Antibody Fv designs against a bacterial DUF1272 domain-containing protein

Target, DUF1272 domain-containing protein: MKVLLRSKITCSECGHQKEEEMPTNACQFFYYCESCGMLLRPKAGDCCVFCSYGSVPCPPVQQGSCAC

Starting Fv, with each chain numbered sequentially: VH: QVQLVQSGAEVKKPGSSVKVSCKASGGDFKKGTFGWVRQAPGQGLEWVGSVILISGRTNYARKFQGRVTITADKSSNIAYMELTSLRFEDTAVYYCARNELWEVIVGGRLVARVKGVWGQGTTVTVSS VL: QSALTQPPSASGSPGQSVTISCTGTYNDDGGYTYYSWYQQHAGKVPKLMIFEDTYRPSGVPDRFSGSKSGNTASLTVSGLQAEDEADYYCSSYYSSFRDEVFGGGTKLTVL

Every structure and binding outcome here came from prediction, and nothing was measured.

Design 1. Light Y34S/S96M left predicted binding about where it was. The edits removed an aromatic ring from CDR-L1 and put a longer, nonpolar side chain in CDR-L3. Neither this Fv nor the starting one could be placed reliably on the target, so there were no contacts to compare. The starting design was kept.

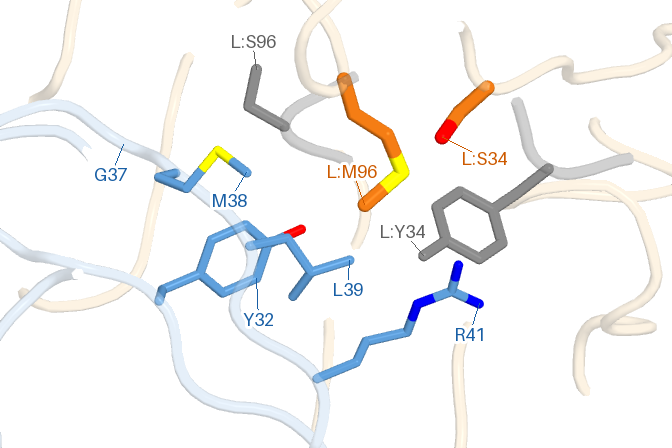
Light Y34S/S96M near target Y32, G37, M38, L39 and R41, with old side chains in gray, new ones in orange and target residues in blue. Only one of the repeated predictions is pictured each time, with dashes for its possible hydrogen bonds; the text follows the consensus of the predictions, so the two can differ.

Design 2. Heavy K31R, in CDR-H1, was predicted to improve binding. The Fv now took a defined pose, although heavy R31 only grazed target Y32. Arginine keeps lysine's charge and offers a flat group with more hydrogen-bond donors, but so faint a contact did not explain the gain. This became the best design so far.

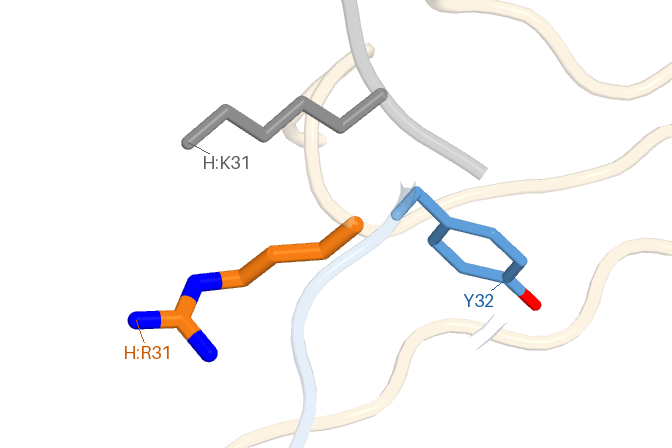
Heavy K31R beside target Y32, with the earlier binder superimposed on the new pose.

Design 3. Heavy A112P, in CDR-H3, was predicted to impair binding. Proline rested against target F30 as alanine had, but the pose moved. Heavy L110 reached target A26, while heavy T33 and I52 left target Y32 and heavy S55 left target E34. Proline restricts the backbone, and in this version of the loop that may have cost contacts elsewhere. The edit was not kept.

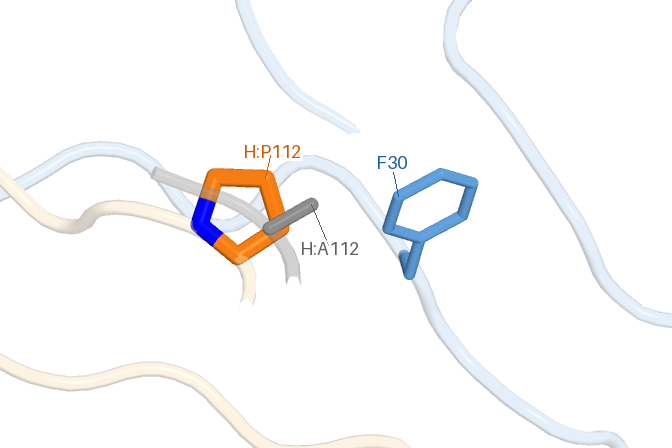
Heavy A112P beside target F30, with the earlier binder superimposed on the new pose.

Design 4. With heavy I54F/E103D, predicted binding was impaired. In CDR-H2, heavy I54 had lain against target Y32 and E34, and phenylalanine kept only E34. In CDR-H3, heavy E103 had packed against target Q28 and F29 and hydrogen-bonded to the backbone of F29 and F30, whereas aspartate made no lasting contact. The pose shifted, bringing heavy I52 to target C36 and heavy R57 to target S35, and taking heavy T33 and I52 off target Y32. Either edit could have contributed, and both were dropped.

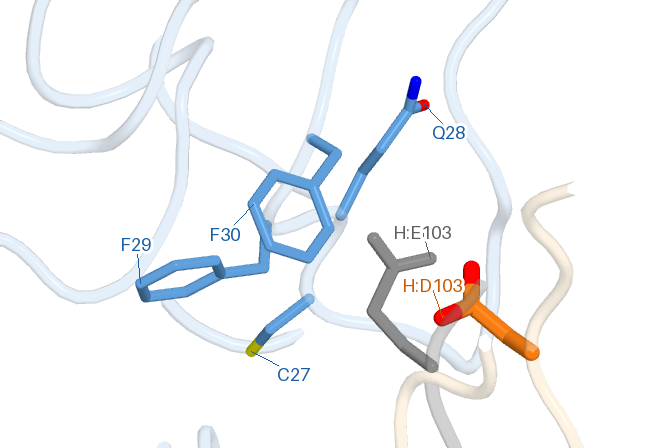
Heavy E103D with target C27, Q28, F29 and F30.

Design 5. Heavy E103D/light S95H was also predicted to impair binding. In CDR-L3, light S95 had only brushed target M38 and R41, and the larger histidine settled against M38. Heavy D103 again failed to hold the target backbone at F29 and F30, a loss that probably outweighed the added packing. The best design so far remained design 2.

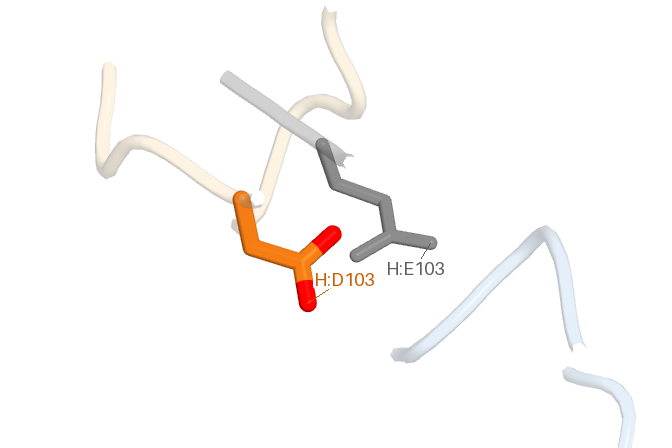
Heavy E103D, with the earlier binder superimposed on the new pose.

Design 6. Heavy I52S/light Y55W impaired binding in the prediction. Heavy I52 in CDR-H2 had covered target Y32 and G37, and light Y55 in CDR-L2 had leaned on target F29 and F30. After the edits, no reliable pose emerged. Lost nonpolar surface at the first site or extra bulk at the second could have been responsible, and neither edit was carried forward.

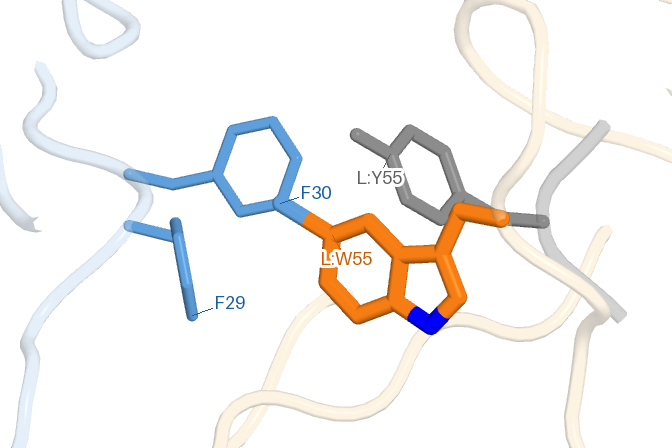
Light Y55W with target F29 and F30.

Design 7. Heavy E103D alone was predicted to impair binding. The packing against target Q28 and F29 disappeared, along with the hydrogen bonds to the backbone of F29 and F30. Aspartate has glutamate's charge but is a methylene shorter, so it apparently could not reach the target from the loop as it then sat. Heavy E103 was retained.

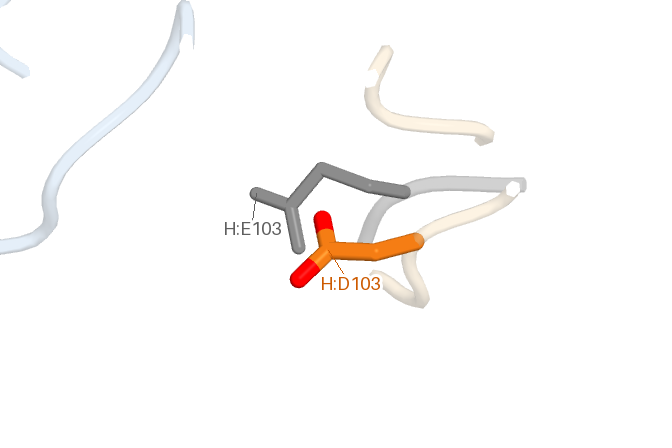
The heavy E103D site, with the previous binder overlaid on the new pose.

Design 8. Heavy L101Y/A112P, both in CDR-H3, was predicted to improve binding greatly. Heavy L101 had packed against target F30, Y32 and L39. Tyrosine kept F30 and L39, made a backbone hydrogen bond with target Y32 and hydrogen-bonded to target R41. Heavy P112 touched target F29 as well as F30. As the pose shifted, heavy R31 settled against target Y32 and G37, and heavy G32 formed a backbone-to-backbone hydrogen bond with target G37. Heavy T33 and I52 gave up target Y32, and heavy I54 gave up target E34. Only heavy L101Y separated this design from design 3, which pointed to the tyrosine, at least alongside proline. Its ring and hydroxyl plausibly suited a nonpolar patch bordered by arginine. Both edits entered the best design so far.

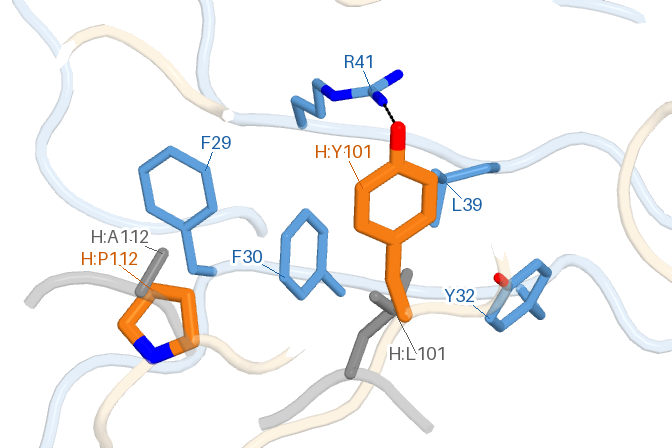
Heavy L101Y/A112P with target F29, F30, Y32, L39 and R41.

Design 9. For heavy P112I/light F97V, the prediction was severely impaired binding. Heavy P112 had sat against target F29 and F30, while light F97 in CDR-L3 had only skimmed target M38. The edited Fv had no dependable pose. Replacing proline may have loosened CDR-H3, though the effect of the light edit could not be separated out. Design 8 was kept.

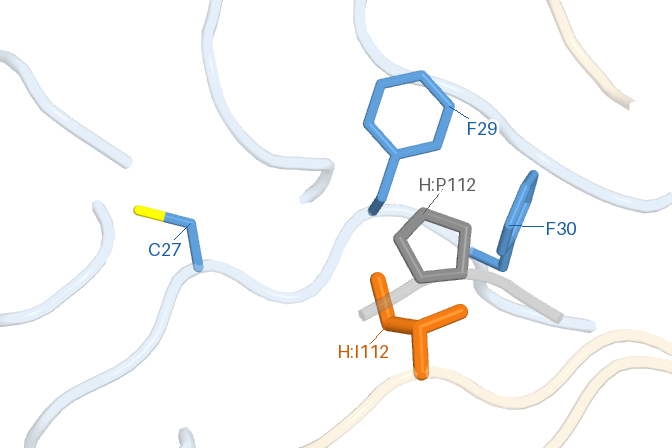
Heavy P112I with target C27, F29 and F30.

Design 10. Heavy E103Q made little difference to predicted binding. Glutamine packed against target Q28 and no longer against F29 or F30, but it preserved the hydrogen bonds to their backbone. This suggested that reaching and bonding to that backbone mattered more than a negative charge. The best design so far stayed as it was.

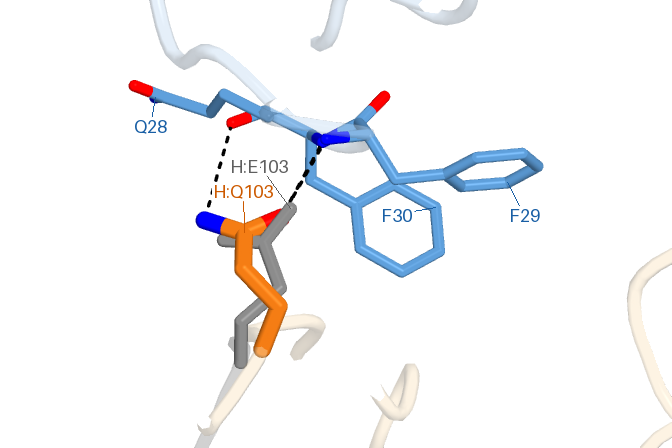
Heavy E103Q with target Q28, F29 and F30.

Design 11. Heavy I52P/R113E was predicted to impair binding. Heavy I52 had spanned target G37 and M38, and proline reached only M38. Heavy R31 also came away from target G37. In CDR-H3, heavy position 113 scarcely met target F30 with either side chain. Looser packing around target G37 was a plausible cause, although the charge reversal could also have mattered. Both edits were discarded.

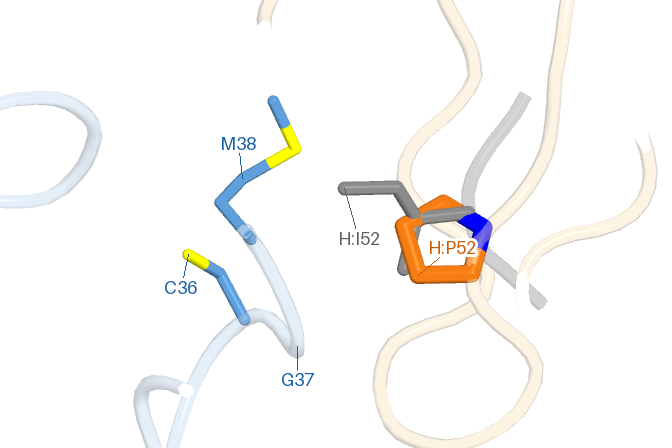
Heavy I52P with target C36, G37 and M38.

Design 12. Heavy I52L/light R98L sharply impaired predicted binding. Heavy L52 kept target M38 but lost G37. In CDR-L3, light R98 had formed a salt bridge with target E13, which leucine exchanged for nonpolar contact with target M38. The broken charge pair seemed a likely cost, but neither edit was tested alone, and neither was kept.

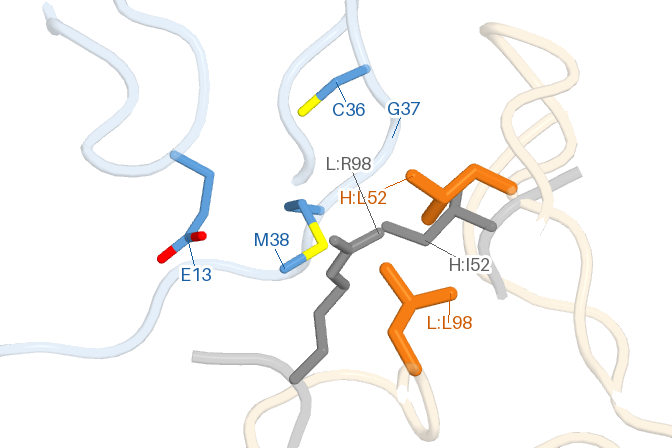
Heavy I52L/light R98L with target E13, C36, G37 and M38.

Design 13. Heavy S55V, in CDR-H2, was predicted to impair binding greatly. Serine had lain against target C36 and hydrogen-bonded to its backbone. Valine touched target S35 and C36 but had no hydroxyl for that bond. The pose moved, giving heavy I54 contact with target Y32 and E34 and heavy R57 a bond to the target C36 backbone. Meanwhile heavy R31 and G32 lost target G37, and heavy I52 lost target M38. The small polar serine therefore appeared to help position the neighbouring loops, and it was retained.

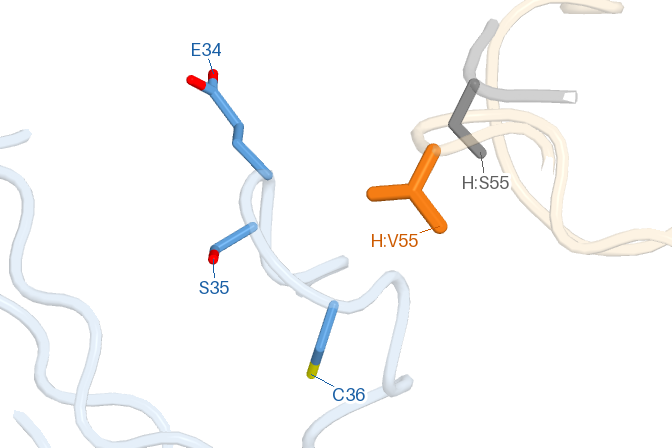
Heavy S55V with target E34, S35 and C36, and the earlier binder superimposed on the new pose.

Design 14. With heavy R57Y/light Y34E, modelled binding was strongly impaired. In CDR-H2, heavy Y57 still packed against target E13 and C36 and added C14, but it could not replace arginine's salt bridge to E13. Light Y34 had rested on target F29 and R41 and hydrogen-bonded to the backbone of P42, whereas glutamate found no stable partner. Light S95 also lost its contacts with target R41 and Y53. New packing of heavy I54 against target C36 evidently did not make up for losses on both chains, and design 8 stood.

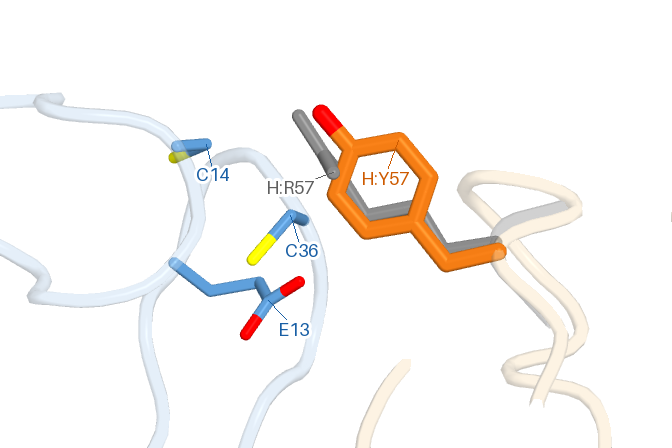
Heavy R57Y with target E13, C14 and C36.

Design 15. Heavy W102Y/E103D was predicted to improve binding. Heavy position 102 only grazed target F30 with either ring. This time heavy D103 packed against target Q28 and F29 and kept the hydrogen bonds to the backbone of F29 and F30. Heavy Y101 and light F97 gained packing with target R41, and heavy L110 with target C27. Light Y34 and E52 left target F29, and light S95 lost its backbone bond to target R41. The changes at heavy 101, 102 or 112 since design 7 may have brought the shorter side chain within reach. Neither new edit could be credited alone, and both were carried forward.

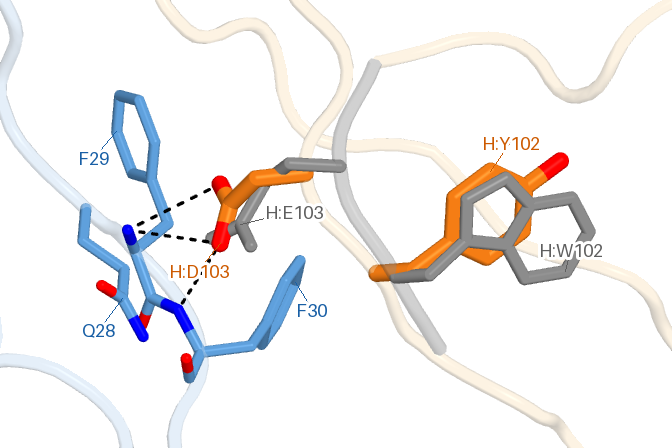
Heavy W102Y/E103D with target Q28, F29 and F30.

Design 16. Heavy P112V impaired predicted binding. Valine still lay against target F29 and F30, and contacts appeared between heavy E100 and target Y32 and between heavy D103 and target F30. However, heavy R31 lost its packing with target E34 and G37 and its bond to the E34 backbone. With the local contacts preserved, proline's value in this background probably lay in shaping the loop. The edit was dropped.

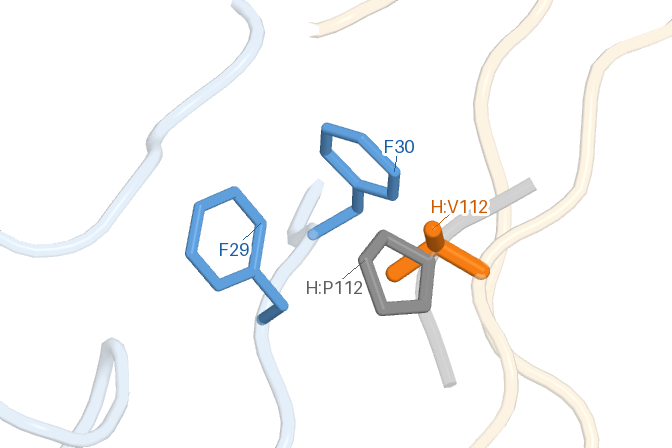
Heavy P112V with target F29 and F30.

The best design overall was design 15, carrying heavy K31R/L101Y/W102Y/E103D/A112P and an unchanged light chain. Its interface was modelled with confidence, and it was predicted to bind far better than the starting Fv.

Final Fv: VH: QVQLVQSGAEVKKPGSSVKVSCKASGGDFKRGTFGWVRQAPGQGLEWVGSVILISGRTNYARKFQGRVTITADKSSNIAYMELTSLRFEDTAVYYCARNEYYDVIVGGRLVPRVKGVWGQGTTVTVSS VL: QSALTQPPSASGSPGQSVTISCTGTYNDDGGYTYYSWYQQHAGKVPKLMIFEDTYRPSGVPDRFSGSKSGNTASLTVSGLQAEDEADYYCSSYYSSFRDEVFGGGTKLTVL

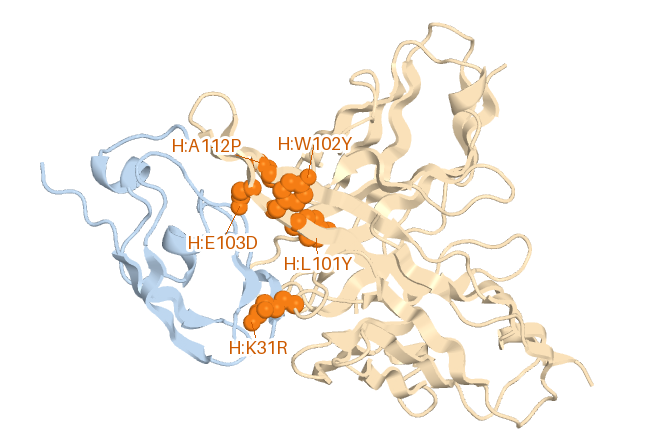
The whole final complex, with the target in pale blue, the binder in pale orange and side chains that differ from the start as orange spheres.

The predictions favored a CDR-H3 that covered the target's nonpolar F29, F30 and L39 while bonding to the polar groups around them. Tyrosine suited heavy 101, where it also engaged target R41. Proline suited heavy 112 in the tyrosine-bearing loop, though not beside the original heavy L101. Heavy 103 called for a hydrogen-bonding side chain able to reach the backbone of target F29 and F30. Glutamine did about as well as glutamate, and aspartate served only in the remodelled loop. Nonpolar heavy L110 covered target P23 and A26 to Q28, and heavy R109 bonded to the backbone of target C68, though neither was varied.

Along target Y32 to M38, the predictions favored arginine at heavy 31, the backbone bond from heavy G32, isoleucine at heavy 52 and a small hydroxyl side chain at heavy 55. Positively charged heavy R57 and light R98 paired with target E13, while acidic light E52 and aromatic light Y34, Y93 and F97 surrounded target R41. The predictions argued against trading hydrogen bonds or salt bridges for nonpolar packing, most directly at heavy 55. They also disfavored the replacements tried at heavy I52, heavy R57, light Y34 and light R98, although each of those was tested only alongside another edit.